The starting design was an antibody Fv that sat against two stretches of a Streptomyces isomerase, one acidic and the other rich in arginine.

Target sequence: MPNLTVDYSEPLAGTFDATALGRDLHIAVEKTVGSSPSACRTHFRRIEQSVIGEGGELGDSTDVAHIEVALFAGRTTEAKAELASAVLALAKERVTALPGRRLRLSVHISELDQATYLTHQA

Starting design: VH: QVQLVQSGAEVKKPGSSVKVSCKASGGTVNSEIASWVRQAPGQGLEYLGYINLYRGKTRYNQKFKGRVTITADKSTSTAYMELSSLRSEDTAVYYCARPYVTNGHPDYFKYWGQGTMVTVSS VL: DVVMTQSPLSLPVTLGQPASISCRSSQSVLDDFGDHMLYWFQQRPGQSPRRLIYKVSNRSSGVPDRFSGSGSGTDFTLKISRVEAEDVGVYYCMQGLSYPATFGQGTKLEIK

Predicted starting complex, target first:
């Protein structure tokens, strides 16, 4: 753990280097909250359909990319804010609005209760 | 300079249909949306609906309930509006309008066509 | 549908004097991205509409700086600091948040 997800609108598929982004996200996690990159995992999930706001002309021409970073509790608010800022900066650098479309980028840092996080290796 | 060029004026009998075209020329329109607005003589502006040329999605003002159909040819950057079951109250100038994208943000109706007068008379 | 109410509907103005047009929406036009989806259009006699202002206060390219927009929530204003002869026409506000997009009734600006 940490667990990262990158949810992105279907039109963005193939427009950014997901492997490079994932590697750099793991580095940003290490630099800000101290977790080893070897403990990180990032999943990329393509959103097939979205409703943005009430739709209409501008909502139907809007793509999103949202990055969620789940950590165990115990980091300071300052460290989590620094991580969120670093993640957003990477997203801005790597994910570009398509011609004729808007792009909304967002980042959230969530916390997990360690007592309810269980793993098994086979 | 981008220009939206519409088809010429039409005189129609009640009960018939009209199809108005709108083609972008003189540059590349950087929005994938084309919208339609009409104006009866001496009256205000009334929104009809839009099409997303890239994705084919349409949405119509419910006021026109089944009488308006908007289509497009993405390869020629041309949008079409068809209004069926014409009535004398449909006599109006019909405009196409398209958003403009600045810094990745399409925004309402930077570009307007010259208008197409449709006269419905017996 | 969101109702856009303009005031006044007729606006005679002496050349060189300021003009002010009010637009009130029946509900907030603030989106969840923090933008007020409020637009101003000018229609000169015999011409297509022309966008003057987008998202409350942003002048479109080629629009003179004597035009300015302001407001928030449900109350918006278009101002012309010094009216010129070329400003004659009808001015419309529009909201683009709630579908379908809706226009105000129009304000006809005339020179006295």
């Amino acid at each position: 753990m940490p667990n990262l997800t990158v949810d992105y609108s279907e039109p963005l598929a193939g427009t950014f280097d997901a492997t490079a982004l994932g590697r750099d996200l793991h580095i940003a996690v290490e630099k800000t909250v101290g977790s080893s990159p070897s403990a990180c995992r990032t999943h990329f999930r393509r959103i097939e359909q979205s409703v943005i706001g009430e739709g209409g002309e501008l909502g139907d021409s809007t793509d999103v990319a949202h990055i969620e970073v789940a950590l165990f509790a115990g980091r300071t608010t300052e460290a989590k804010a620094e991580l969120a800022s670093a993640v957003l900066a990477l997203a801005k650098e790597r994910v570009t609005a398509l011609p004729g479309r808007r792009l909304r980028l967002s980042v959230h840092i969530s916390e997990l209760d360690q007592a309810t996080y269980l793993t098994h290796q086979a | 300079q981008v220009q939206l060029v519409q088809s010429g004026a039409e005189v129609k009998k009640p009960g018939s249909s009209v199809k108005v075209s709108c083609k972008a020329s003189g540059g590349t329109v950087n929005s994938e949306i084309a919208s339609w607005v009409r104006q009866a003589p001496g009256q205000g502006l009334e929104y009809l609906g839009y099409i997303n040329l890239y994705r084919g999605k349409t949405r119509y003002n419910q006021k026109f309930k089944g009488r308006v159909t908007i289509t497009a040819d993405k390869s020629t950057s041309t949008a079409y509006m068809e209004l069926s079951s014409l009535r004398s109250e449909d006599t109006a100038v019909y405009y196409c309008a398209r958003p403009y994208v600045t810094n990745g943000h399409p925004d309402y109706f930077k570009y307007w066509g010259q208008g197409t007068m449709v006269t419905v008379s017996s | 549908d969101v109702v856009m109410t303009q005031s006044p509907l007729s606006l005679p103005v002496t050349l060189g004097q300021p003009a002010s047009i009010s637009c009130r929406s029946s509900q907030s036009v603030l989106d969840d991205f923090g933008d007020h989806m409020l637009y101003w259009f000018q229609q000169r006699p015999g011409q297509s509409p022309r966008r003057l202002i987008y998202k409350v206060s942003n002048r479109s390219s080629g629009v003179p700086d004597r035009f300015s927009g302001s407001g928030s929530g449900t109350d918006f204003t278009l101002k012309i600091s010094r009216v010129e002869a070329e400003d004659v026409g009808v001015y419309y506000c529009m909201q683009g948040l709630s579908y379908p997009a809706t226009f105000g009734q129009g304000t006809k600006l005339e020179i006295k």

Antibody residues carry H: or L: for the heavy or light chain, target residues have no prefix, and numbering runs sequentially along each chain. All structures and binding outcomes here are computer predictions, not measurements.

On the acidic stretch, H:S35 and H:Y47 hydrogen-bonded to E57, while H:Y50 lay across G56, E57 and D60. The neighboring L58 met H:P106, H:Y108 and L:M37. On the basic stretch, H:E32 formed a salt bridge with R101, and L:F33 rested against R104.

## Round 1: L:M37Y

L:M37Y, in CDR-L1, was predicted to stabilize the complex. Methionine had only packed against L58. Tyrosine kept that contact and added hydrogen bonds to R102 and R104, while L:D31 and L:D35 gained salt bridges to R104. A ring tipped with a hydroxyl seems well suited to a spot where a leucine lies beside arginines. This variant became the parent.

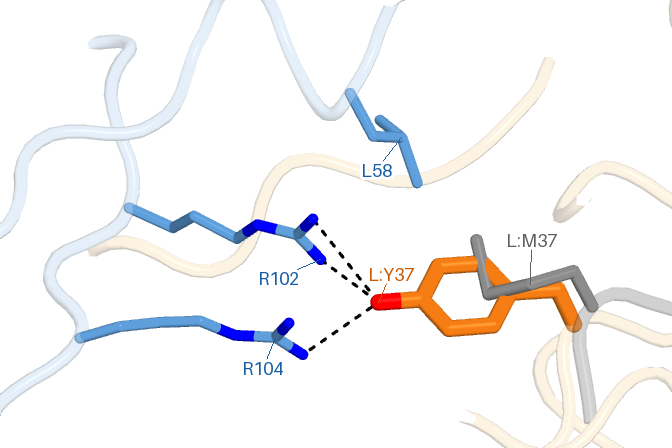
L:M37Y beside L58, R102 and R104, with the old side chain in gray, the new one in orange and target residues in blue. Here and below, any dashes link polar atoms that lie close in one sampled model; the description keeps to bonds found in a majority of the models.

## Round 2: H:E32D

Shortening a CDR-H1 acid with H:E32D destabilized the modelled complex. Glutamate had both packed against R101 and paired with its charge, whereas aspartate made no lasting target contact. The charge was unchanged, so the likely problem was reach. H:R55 picked up a salt bridge to E10, but the parent stayed.

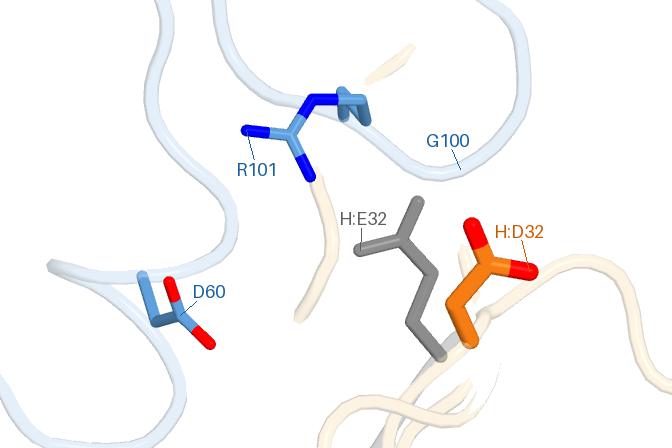
H:E32D with target residues D60, G100 and R101.

## Round 3: H:P106F

H:P106F, in CDR-H3, was predicted to stabilize the complex greatly. Proline had touched L58, R101 and R102; phenylalanine spread across E57, L58, S61 and R102. H:R55 and H:V101 now packed against R101, and H:G104 made a backbone-to-backbone hydrogen bond with L103. The larger ring probably filled the space between the two stretches better, and removing proline may have let the loop settle. The change was carried forward.

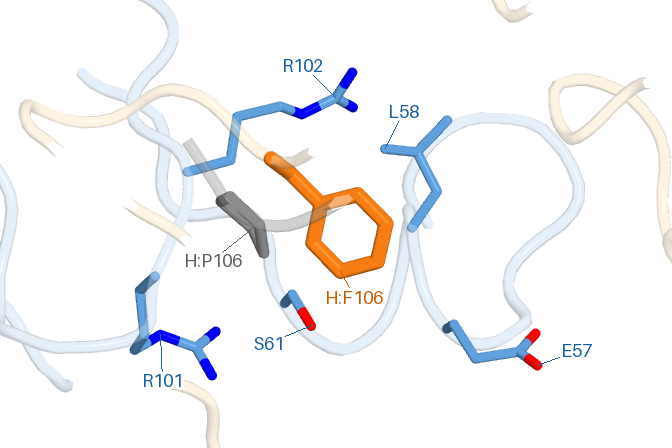
H:P106F among target residues E57, L58, S61, R101 and R102.

## Round 4: H:R55A+H:V101S

Together, H:R55A+H:V101S lowered the predicted stability and were not kept. In CDR-H2, arginine had leaned on P11 and R101, and alanine reached neither. In CDR-H3, serine retained valine's contact with G100 but lost R101, as did the packing from H:E32. Stripping the surface around R101 apparently outweighed relief from two nearby positive charges, though neither change was tested alone.

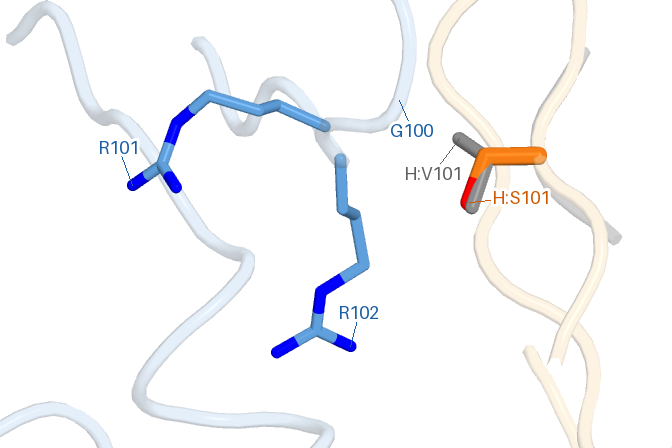
H:V101S near target residues G100, R101 and R102.

## Round 5: L:D31R

The CDR-L1 charge reversal L:D31R was predicted to destabilize the complex. Aspartate had formed salt bridges with R102 and R104, but arginine found no steady partner, plausibly because both repelled it. L:D32 took over the pairing with R102, and the H:G104 bond to L103 disappeared. The parent was retained.

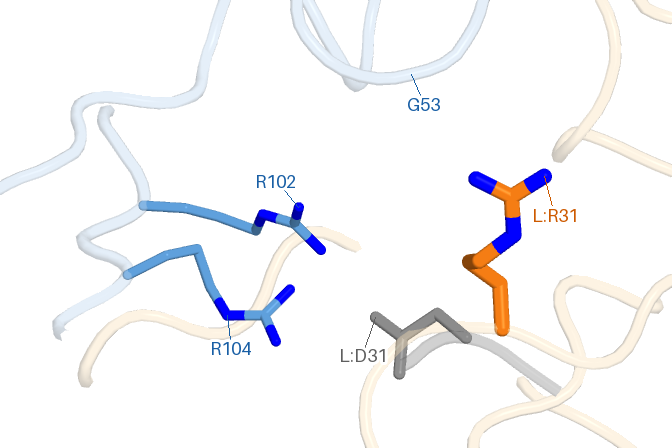
L:D31R with target residues G53, R102 and R104.

## Round 6: L:Y37I

With L:Y37I, the computed complex became less stable, so tyrosine stayed. Isoleucine only grazed L58 and had no hydroxyl to bond with R102. Farther off, H:E32 and H:R55 stopped packing against R101, and H:G104 lost its bond to L103. Hydrophobic character alone appeared insufficient at this position.

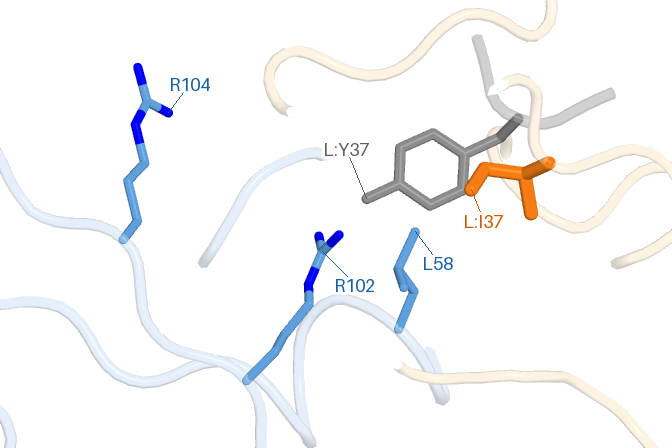
L:Y37I alongside target residues L58, R102 and R104.

## Round 7: L:F33W+L:G96Y

A large destabilization was predicted for L:F33W+L:G96Y. Tryptophan in CDR-L1 lost the contact that phenylalanine had made with R104. In CDR-L3, where glycine had just brushed L58, tyrosine packed against E57 and hydrogen-bonded to it. However, H:F106 and L:D31 let go of R102, and H:G104 of L103. The added bulk may have displaced neighboring loops, but the blame cannot be divided between the changes. Both were dropped.

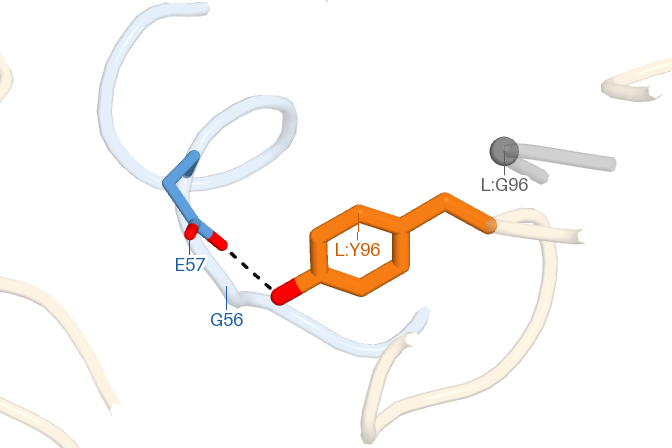
L:G96Y next to target residues G56 and E57.

## Round 8: H:G104S

H:G104S left predicted stability about the same. Serine lost glycine's backbone bond with L103 and only skimmed R102 and R104, but the adjacent H:N103 bonded to the L103 backbone instead. That handover within CDR-H3 may explain the tolerance, even with the salt bridge from L:D31 to R102 gone. The parent kept its glycine.

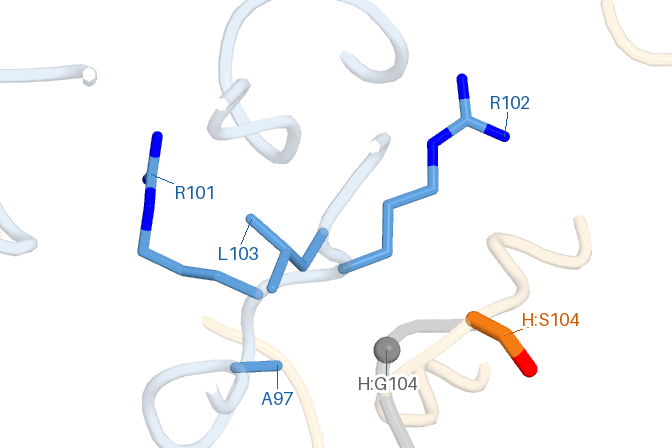
H:G104S with target residues A97, R101, R102 and L103.

## Round 9: H:E32D+L:Y37W

H:E32D+L:Y37W sharply destabilized the modelled complex and was set aside. Aspartate again failed to hold R101, and H:R55 and H:V101 also lost their packing there. Tryptophan still covered L58 but lacked tyrosine's hydrogen bond to R102. Because H:E32D had already hurt an earlier parent, tryptophan's own share is uncertain.

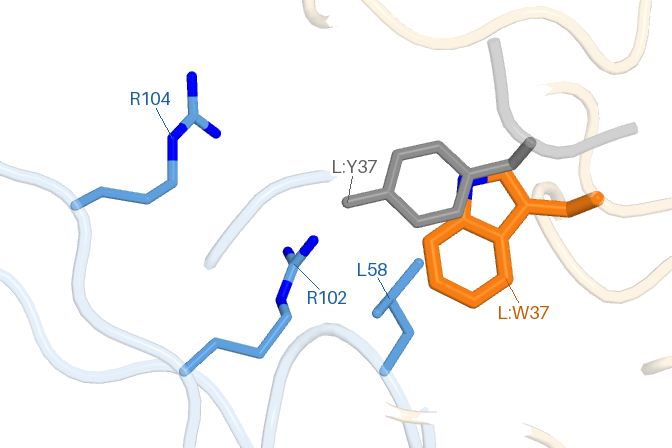
L:Y37W beside target residues L58, R102 and R104.

## Round 10: H:R59Y+H:Y108F

The prediction for H:R59Y+H:Y108F was a less stable complex. In CDR-H2, arginine had hydrogen-bonded to the E54 backbone, while tyrosine made no persistent contact. In CDR-H3, phenylalanine kept the packing on E57 and added L58. The lost E54 bond is a plausible cause, although the H:G104 bond to L103 also went and the changes were not separated. Neither was adopted.

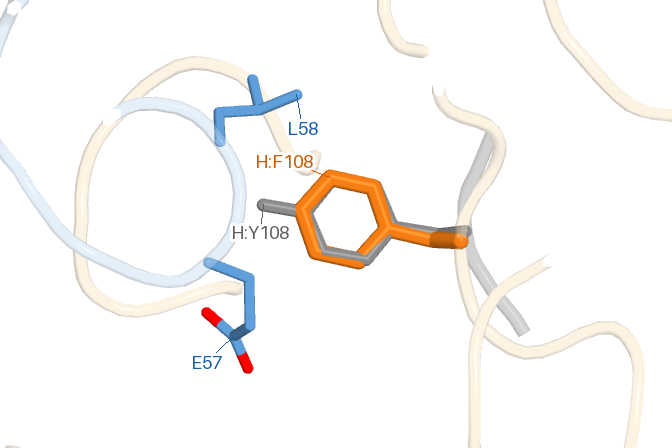
H:Y108F with target residues E57 and L58.

## Round 11: H:Y50R

H:Y50R, in CDR-H2, was predicted to destabilize the complex severely, leaving the parent in place. Tyrosine had hydrogen-bonded to D60 and the G56 backbone. Arginine covered the same residues, formed a salt bridge with D60 and bonded to the G55 backbone instead. Elsewhere, H:N30 and H:N52 gained hydrogen bonds while H:G104 and L:S98 lost theirs. These exchanges do not readily explain so large a drop, and they show that a new salt bridge guarantees little.

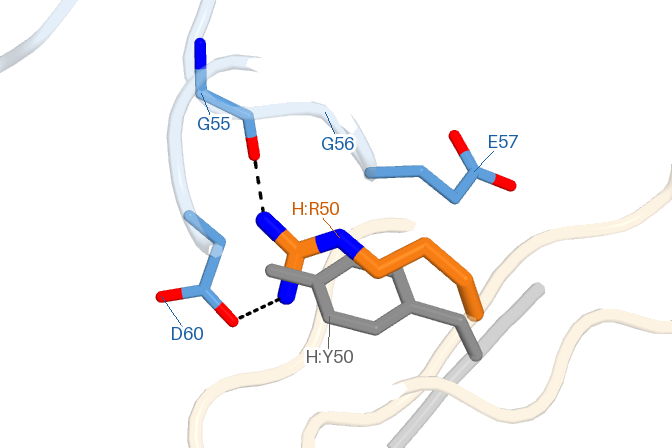
H:Y50R among target residues G55, G56, E57 and D60.

## Round 12: H:Y108E+L:Y37L

Predicted stability fell steeply with H:Y108E+L:Y37L, and both tyrosines stayed in the parent. H:Y108 had packed against E57, but glutamate hardly reached E57 or L58. Leucine made only glancing contact with L58 and could not bond to R102. H:F106 also came away from R102, and H:G104 from L103. Removing both rings probably hollowed out the interface, and an acid near E57 may have added repulsion.

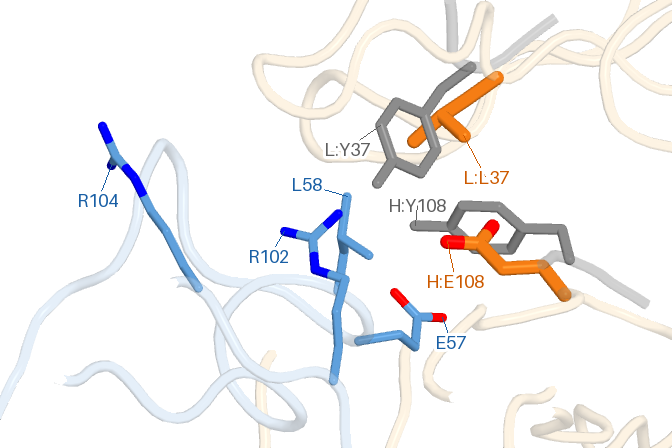
H:Y108E+L:Y37L with target residues E57, L58, R102 and R104.

## Round 13: L:G96S

L:G96S strongly destabilized the computed complex and was discarded. Serine, like glycine, scarcely touched L58. H:Y108 gained contacts with L58 and H:G104 lost its bond to L103, which hardly accounts for the size of the effect. Since the variant with tyrosine here also fared badly, CDR-L3 may need glycine's small size or backbone freedom.

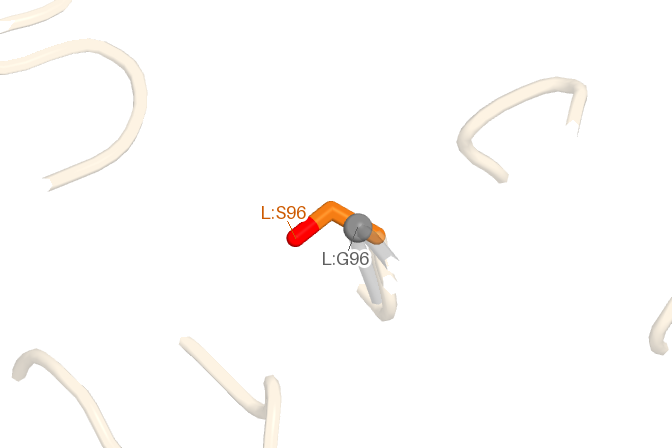
L:G96S, with no target residue close enough to be drawn.

## Round 14: L:D35L

L:D35L, in CDR-L1, made no appreciable difference to predicted stability, and the parent stood. Both aspartate and leucine sat at the fringe of R104, suggesting that this position contributed little in this parent. As in round 8, L:D31 lost its salt bridge to R102 without evident cost.

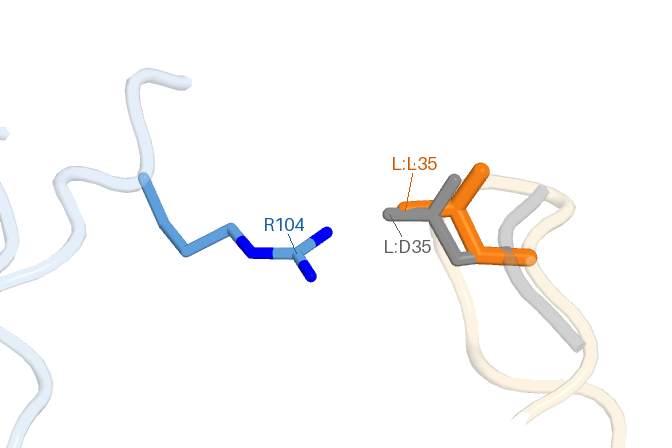
L:D35L near target residue R104.

## Round 15: H:I33T+H:H105E

H:I33T+H:H105E was predicted to stabilize the complex and became the parent. In CDR-H1, threonine packed against E57 as isoleucine had. In CDR-H3, histidine had made no steady contact, whereas glutamate formed a salt bridge with R104. H:N52 gained a hydrogen bond to D60, while R104 lost its pairing with L:D31 and lay near the positive L:K55. The new salt bridge is an appealing explanation, but either change could have contributed.

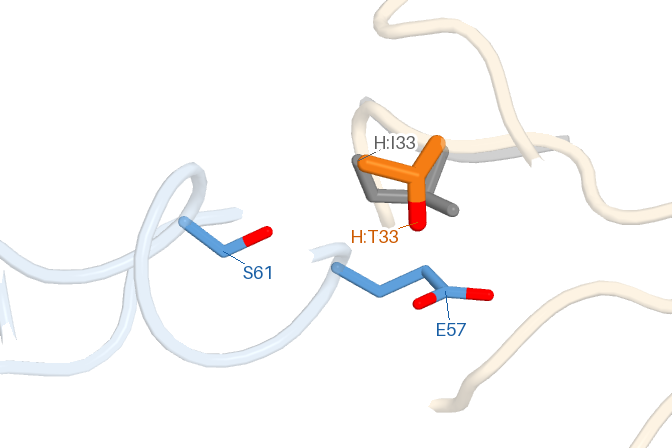
H:I33T with target residues E57 and S61.

## What the predictions favor

The best design carried L:M37Y+H:P106F+H:I33T+H:H105E and was predicted to form a far more stable complex than the starting design.

Final design: VH: QVQLVQSGAEVKKPGSSVKVSCKASGGTVNSETASWVRQAPGQGLEYLGYINLYRGKTRYNQKFKGRVTITADKSTSTAYMELSSLRSEDTAVYYCARPYVTNGEFDYFKYWGQGTMVTVSS VL: DVVMTQSPLSLPVTLGQPASISCRSSQSVLDDFGDHYLYWFQQRPGQSPRRLIYKVSNRSSGVPDRFSGSGSGTDFTLKISRVEAEDVGVYYCMQGLSYPATFGQGTKLEIK

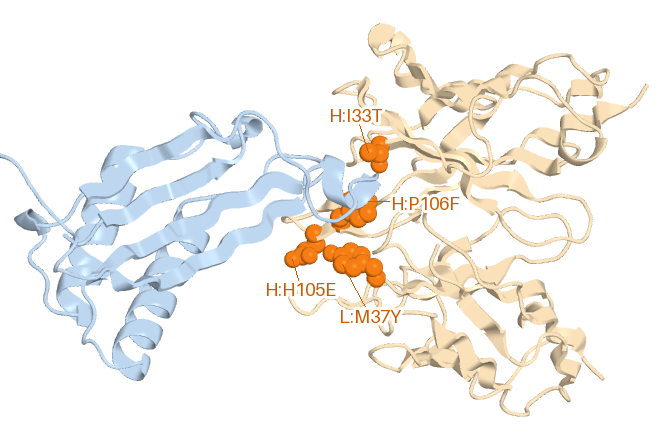
The whole final complex, with the target in pale blue, the binder in pale orange and side chains that differ from the start as orange spheres.

Around G56, E57, L58 and D60, the predictions favor aromatic side chains. Phenylalanine at H:106 spans both target stretches, tyrosine at L:37 combines packing with a hydrogen bond to R102, and tyrosine at H:50 is much preferred to arginine. Paired changes suggest, less firmly, keeping rings at H:108 and L:33 and arginine at H:59.

Against the target's arginines, they favor acids that can reach: glutamate at H:32 for R101, aspartate at L:31 near R102 and R104, and probably glutamate at H:105 for R104. Packing around R101 from H:R55 and H:V101 also appears worth preserving.

Serine at H:104 and leucine at L:35 were tolerated without predicted benefit. The changes to avoid are shortening H:E32, placing a positive charge at L:31, trading L:Y37 for an aliphatic residue, and giving L:G96 even a side chain as small as serine's.